# Shaping a minibinder against a Nostoc TIGR03792 family protein

The binder covers a surface of the Nostoc TIGR03792 family protein made up of one side of a helix, the loop that follows it, neighboring strands and the C-terminal tail. The binder itself is a helical protein of 77 residues whose first two helices face this surface.

Target sequence: MLIERLRFKVAPNLRENFIQKDAQIWTIGLAEYPRFLAKEVWISLNDHTEVTLIIFGATLEQWKALPQADLQTIKDKFIQVLRESYPVVESAKYQVRKFPHL

Starting binder: SVGVKMIRAYLRIINNLARGAEEATDPDERAFFLERAEGPIEELDRYIAKLSEEDFEKFRDRYRRAKSVFRRLKAQQ

Modelled complex:
């Protein structure tokens, strides 16, 4: 399982609109791809400007196989709807090595 | 509508998670996929509850099938 973490800086009064448009544009768009598994939105308790997206995918190989032109189209729509570009402040990819024993 | 698009998206996500759980050979990975489906299922239930009867009929079979698959997979844990 691959995890991609994307950190954004968003003014606190704009976070709910950002999160709503993320769901309506990115989650809807990515749901078309069988290897997109889940996405979570994390809010920092210490930094009220942080919005962190946690994206779950099947494998790095399958994630890299996503059509980049389609991803760019989704990105452009997201920017257009928000009327502002929100660059990723920090990103990383992780391979899950050990799942929690529940 | 946005509601219909969200229902379609959550149905796809839930099906992807079910497939991930079925393909997993590690029981802890399987449990992780099933646990991650709880949020999407709650969102799906919320959007479905807002549908008119006419719109619900368009999703009824897919909705029931998706939930039945997850009940079966959870029972096999």
């Amino acid at each position: 399982m691959l995890i991609e973490r994307l950190r954004f800086k968003v003014a606190p009064n704009l976070r709910e609109n950002f999160i709503q448009k993320d769901a309506q544009i990115w989650t809807i768009g990515l749901a078309e791809y069988p290897r997109f598994l889940a996405k979570e939105v994390w809010i920092s308790l210490n930094d009220h400007t942080e919005v962190t997206l946690i994206i779950f995918g099947a494998t790095l190989e399958q994630w890299k196989a996503l059509p980049q032109a389609d991803l760019q189209t989704i990105k452009d729509k997201f920017i257009q709807v928000l009327r502002e570009s929100y660059p990723v402040v920090e990103s990383a990819k992780y391979q899950v090595r050990k799942f929690p024993h529940l | 509508s946005v509601g219909v698009k969200m229902i379609r998206a959550y149905l796809r996500i839930i099906n992807n998670l079910a497939r991930g759980a079925e393909e997993a050979t590690d029981p802890d990975e399987r449990a992780f996929f099933l646990e991650r489906a709880e949020g999407p299922i709650e969102e799906l239930d919320r959007y479905i509850a807002k549908l008119s009867e006419e719109d619900f009929e368009k999703f009824r079979d897919r909705y029931r099938r998706a939930k039945s698959v997850f009940r079966r997979l959870k029972a096999q844990q």

All structures and effects on binding described here are a prediction model's plausible guesses, and none has been measured. Each mutant carries replacements in the binder and is compared with its parent, the best design up to that point.

## Helix 1 along the target's helix

Binder Arg12 rests against target Ala31 and forms a salt bridge with target Glu32. With R12N, is binding tightened or loosened?

Seemingly neither, according to the prediction, so the parent stays. Asn12 still touches Ala31 and hydrogen bonds to its backbone, which may offset the lost salt bridge.

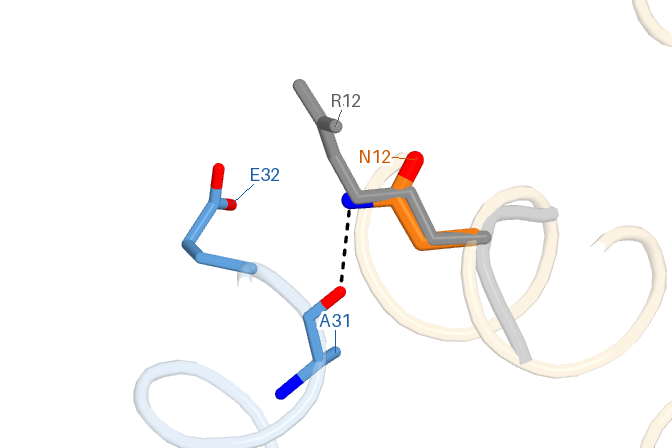
R12N, with the old side chain in gray, the new one in orange, and target Ala31 and Glu32 in blue. Dashes in these pictures mark polar contacts in a single prediction; only those that persist from model to model count as bonds in the text.

Binder Val2 touches target Gln24, while Arg12 meets target Ala31 and Glu32. What is the binding outcome of V2I+R12N?

A predicted improvement, and this mutant becomes the parent. Ile2 keeps the Gln24 contact, and Asn12 again bonds to the Ala31 backbone. Since R12N alone changes little, the larger isoleucine probably makes the difference, by itself or together with Asn12.

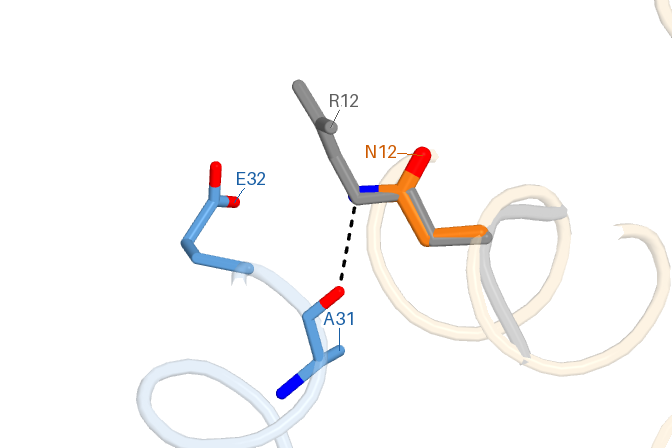
R12N beside target Ala31 and Glu32.

Binder Asn12 now bonds to target Ala31, while binder Glu43 has no lasting target contact. Would you expect N12R+E43L to improve, impair or maintain binding?

It is expected to impair binding and is dropped. Arg12 trades the backbone bond for the salt bridge with target Glu32, and Leu43 stays off the target. The backbone bond may suit this parent better, but the leucine could also be responsible.

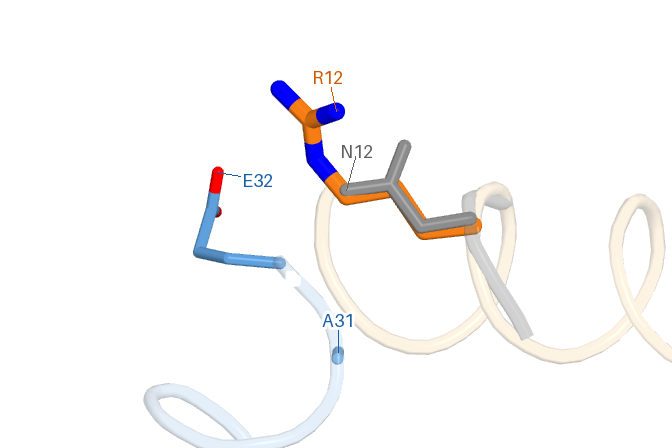
N12R beside target Ala31 and Glu32.

## The target-facing sides of helices 1 and 2

Binder Phe33 lies against target Met1 and Leu37. What does F33L do to the strength of the complex?

It strengthens the modelled complex and is carried forward. Leu33 touches only Met1, while neighboring binder Phe32 gains contact with target Pro100. A smaller hydrophobic side chain may let helix 2 settle more comfortably.

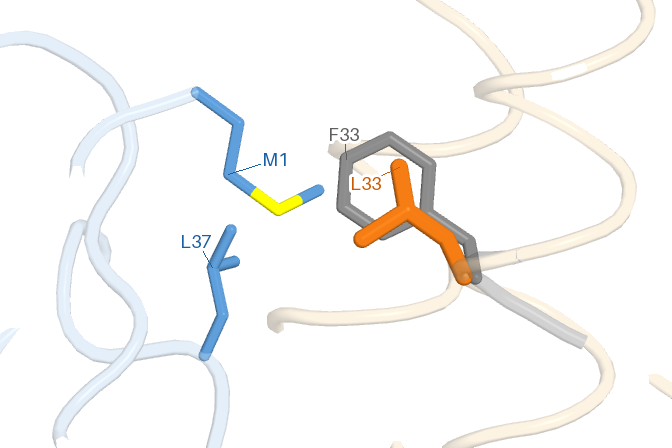
F33L with target Met1 and Leu37.

Binder Met6 touches target Ile28, and binder Phe32 sits among target Met1, Phe56, Phe99 and Pro100. How does M6V+F32V compare with the parent in affinity?

Its predicted affinity falls short. Val6 only grazes Ile28, Val32 loses Met1 and Phe56, and binder Ile2 leaves target Gln24. Both valines probably fill too little space, though their effects cannot be separated.

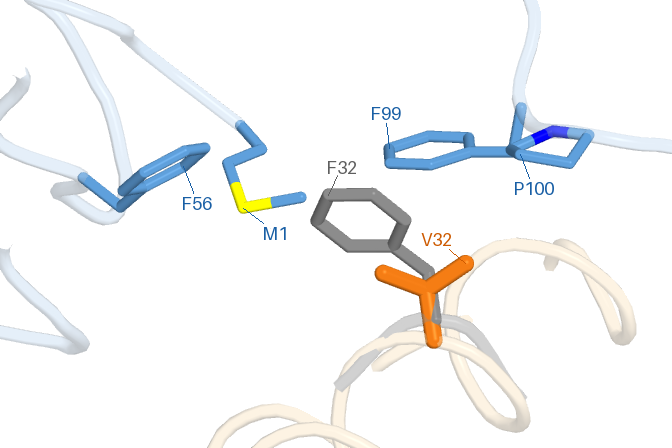
F32V among target Met1, Phe56, Phe99 and Pro100.

Binder Lys5 brushes target Ile28, and binder Glu23 forms a salt bridge with target Arg35. Does K5R+E23Q tighten or loosen binding?

Neither, as far as the model can tell, and the parent stays. The salt bridge disappears and Arg5 approaches the similarly charged target Lys77. These charges may be too exposed to matter much, or a new contact between binder Met6 and target Gln24 may compensate.

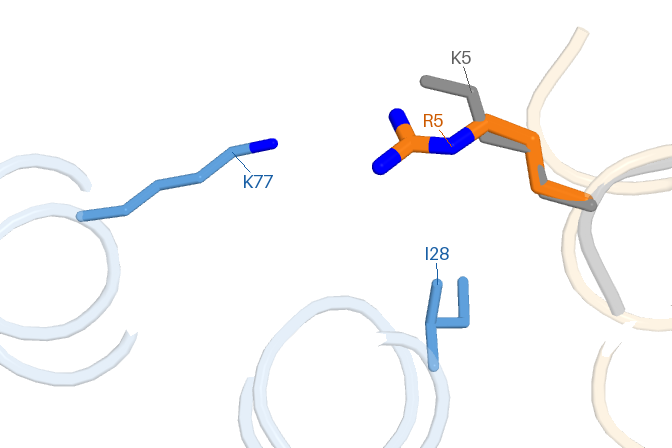
K5R with target Ile28 and Lys77.

Binder Ala18 makes no consistent contact with the target. What is the outcome of A18S for binding?

No meaningful shift is predicted, and the parent is kept. Ser18 also stays clear of the target, which probably explains the tolerance.

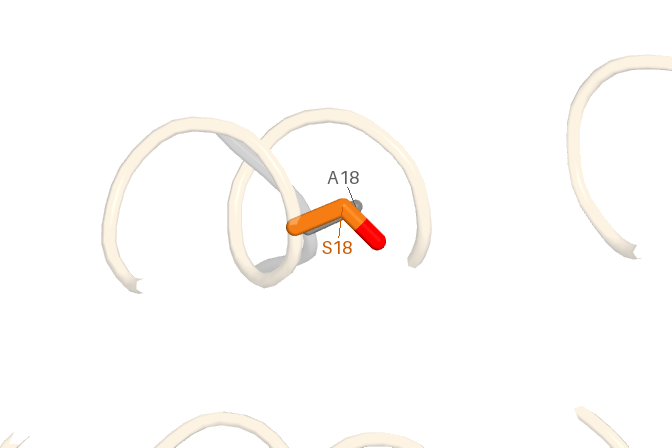
A18S, with no target residue near enough to draw.

Binder Met6 leans on target Ile28, and Asp26, in a binder loop, grazes target Phe99. Is M6R+D26T likely to improve, impair or maintain binding?

The prediction is that it impairs binding. Arg6 only skims target Gln24 and Ile28, Thr26 makes no lasting contact, and binder Ile2 loses Gln24. A charged group plausibly suits the hydrophobic Ile28 poorly, although D26T may contribute.

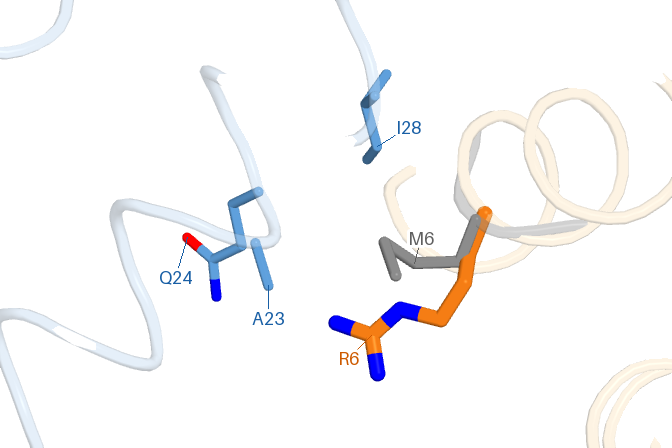
M6R with target Ala23, Gln24 and Ile28.

Binder Leu33 rests on target Met1, while Asp26 just reaches target Phe99. How does the affinity of D26Q+L33E compare with the parent's?

Its computed affinity falls far short. Glu33 still meets Met1, Gln26 is out of contact, and binder Asp28 loses its hydrogen bond to target His101. Placing a carboxylate against a nonpolar methionine is the likeliest cost, though neither replacement is tested alone.

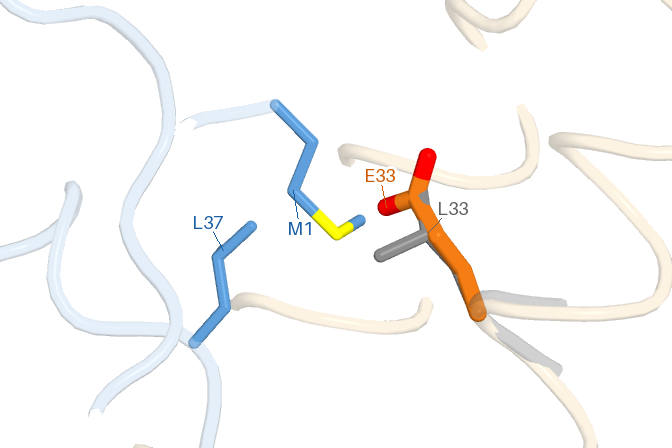
L33E with target Met1 and Leu37.

Binder Ile13 fits against target Ala31 and Phe36. What does I13Y do to the strength of the complex?

It weakens the modelled complex, even though Tyr13 adds contacts with target Thr27 and Ala38 and a hydrogen bond to the backbone of target Lys39. Binder Ile2 loses target Gln24, and Asn12 loses its bond to the Ala31 backbone, so the bulky ring may displace helix 1.

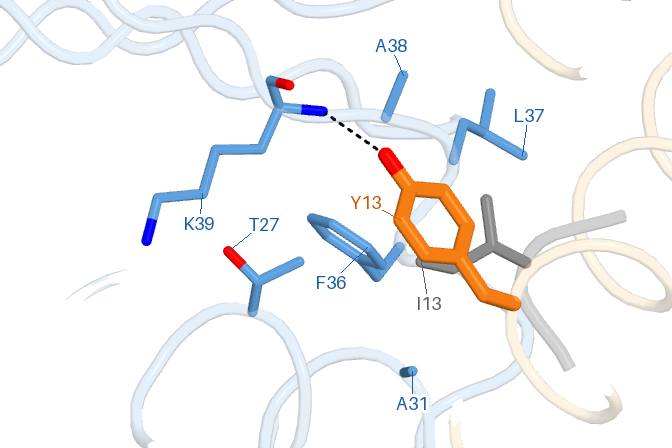
I13Y among target Thr27, Ala31, Phe36, Leu37, Ala38 and Lys39.

## The start of helix 1 and other positions

Binder Met6 contacts target Ile28, while the binder's own Phe56, in helix 3, has no regular target partner. With M6F+F56Y, is binding tightened or loosened?

Tightened, by the look of the prediction, and this is the new parent. Phe6 spans target Ala23, Gln24 and Ile28, while Tyr56 stays off the interface. Broader coverage of the target's helix is a reasonable explanation, but a contribution from Tyr56 cannot be excluded.

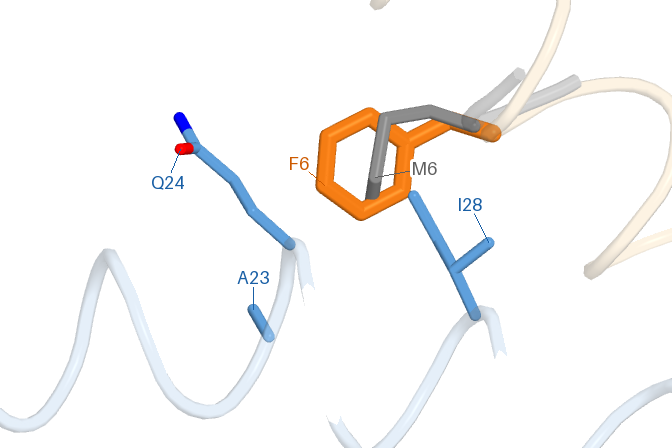
M6F with target Ala23, Gln24 and Ile28.

Binder Lys5 now lies along target Ile28, and Leu33 touches target Met1. What is the binding outcome of K5R+L33F?

A large predicted reduction. Arg5 keeps Ile28 but nears the positive target Lys77, Phe33 regains target Leu37, and binder Arg36 loses target Ala38. The earlier mutants cast more suspicion on the bulk of Phe33, with charge repulsion possibly adding to it.

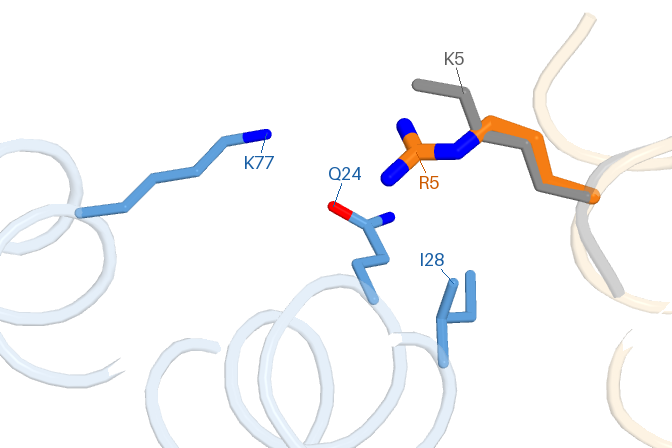
K5R with target Gln24, Ile28 and Lys77.

K5E reverses the charge of the same binder lysine beside target Ile28. Would you estimate that it improves, impairs or maintains binding?

It is expected to maintain binding, and the parent stays. Glu5 hardly reaches Ile28, and binder Asn12 loses its bond to the backbone of target Ala31, so neither contact seems essential here.

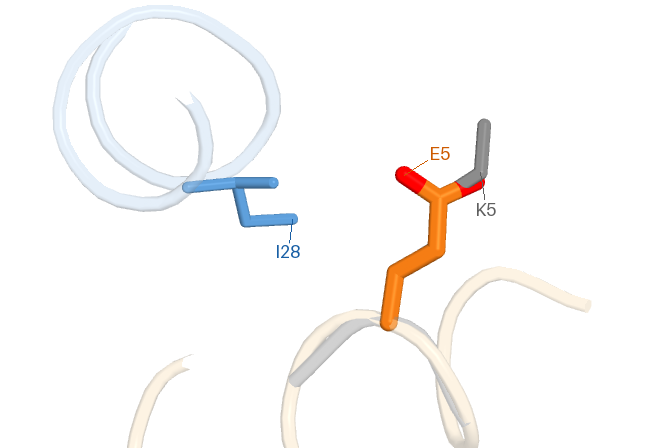
K5E beside target Ile28.

Binder Phe6 covers target Ala23, Gln24 and Ile28, and Asn12 bonds to target Ala31. How does F6V+N12Y compare with the parent in affinity?

It is predicted to fall far short. The binder can no longer be placed reliably, so there are no contacts to explain the loss. Shrinking one side chain while enlarging the other may spoil the fit of helix 1.

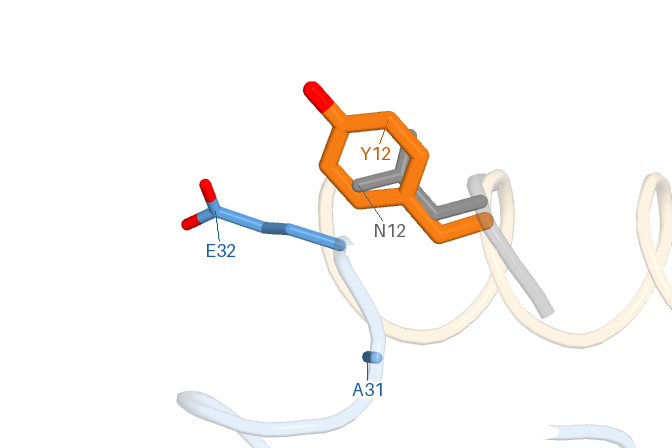
N12Y with target Ala31 and Glu32.

## The target's tail, loop and strands

Binder Asp28 hydrogen bonds to target His101, and binder Glu29 touches target Phe99. What does D28T+E29V do to the strength of the complex?

It greatly weakens the modelled complex. Both new residues touch Phe99, but the His101 bond is gone. That loss may matter, and two beta-branched residues could also unsettle the start of helix 2.

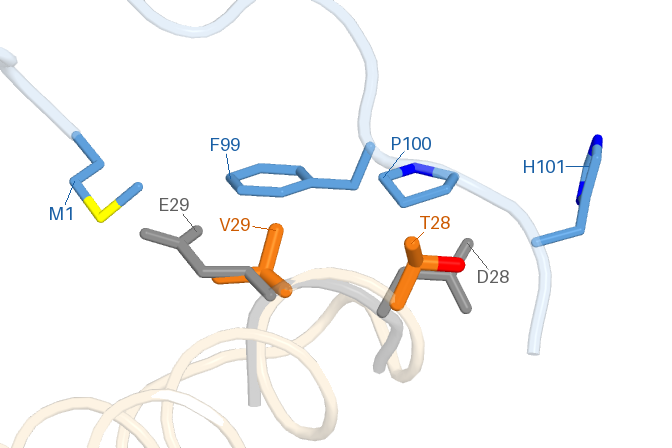
D28T+E29V with target Met1, Phe99, Pro100 and His101.

Neither Ala18 nor Gly20 of the binder keeps contact with the target. What is the outcome of A18S+G20V for binding?

A computed improvement, and both replacements are kept. Val20 reaches target Leu37 and Ala58, while Ser18 remains out of contact. Because A18S alone changed little in an earlier parent, the gain probably comes from valine covering this hydrophobic patch.

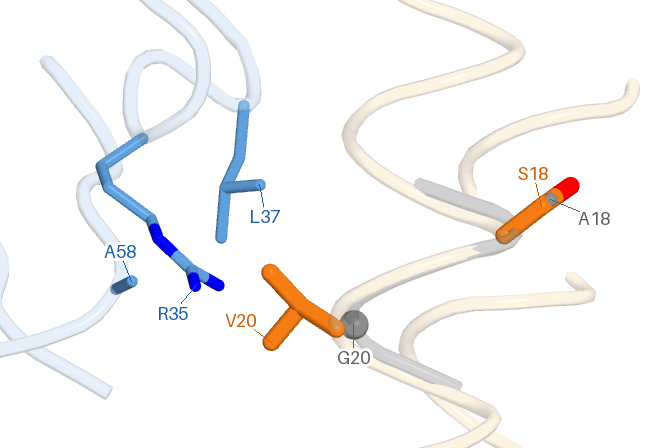
A18S+G20V with target Arg35, Leu37 and Ala58.

Binder Asn16 hydrogen bonds to the backbone of target Tyr33 and Phe36 and touches target Pro34. Binder Arg36 lies against target Ala38 and Phe56 and forms a salt bridge with target Glu40. With N16L+R36W, is binding tightened or loosened?

Greatly loosened, in the prediction, and no dependable arrangement of the complex emerges. Leucine cannot make asparagine's side-chain hydrogen bonds, and tryptophan cannot form the salt bridge, so either or both could be responsible.

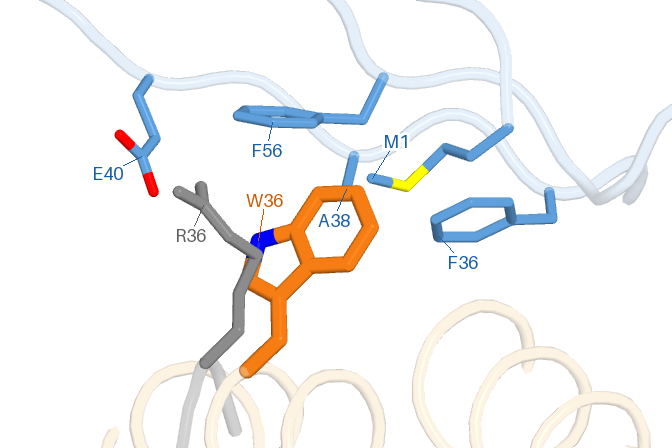
R36W with target Met1, Phe36, Ala38, Glu40 and Phe56.

## The whole interface

The best design carries V2I+M6F+R12N+A18S+G20V+F33L+F56Y and is predicted to bind far better than the starting binder, with a confidently modelled interface.

Final binder: SIGVKFIRAYLNIINNLSRVAEEATDPDERAFLLERAEGPIEELDRYIAKLSEEDYEKFRDRYRRAKSVFRRLKAQQ

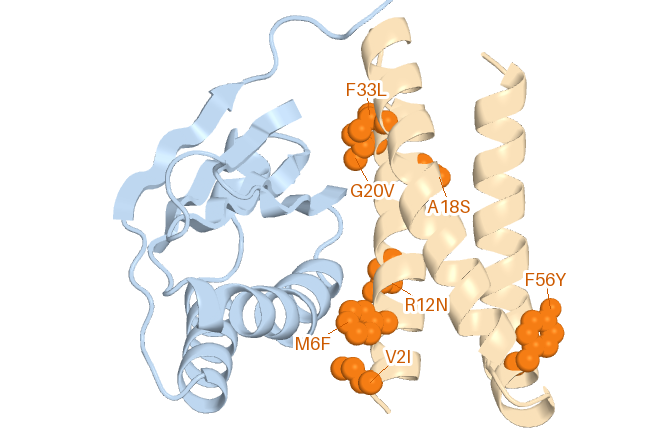
The final complex, with the target in pale blue, the binder in pale orange and side chains that differ from the start as orange spheres.

Along binder helix 1, the predictions favor hydrophobic side chains sized to their sites: Ile2 and Phe6 on the target's helix, Ile13 against target Ala31 and Phe36, and Val20 on target Leu37 and Ala58. Between them, binder Asn12 and Asn16 offer short polar side chains to the target's backbone.

On helix 2, they favor aromatic Phe32 and the smaller Leu33 around target Met1, flanked by Asp28 bonding to target His101 and Arg36 pairing with target Glu40. Support for binder positions 6, 16, 28, 32 and 36 comes only from paired replacements and is less certain. Positions 5, 18 and 23 appear to tolerate some change.

The predictions argue against a bulky ring at binder position 13 or 33, a charge at 6 or 33, a small side chain at 6 or 32, and giving up the polar contacts at 16, 28 and 36. They also suggest that extra contacts at one position are of little use if the rest of the helix loses its fit.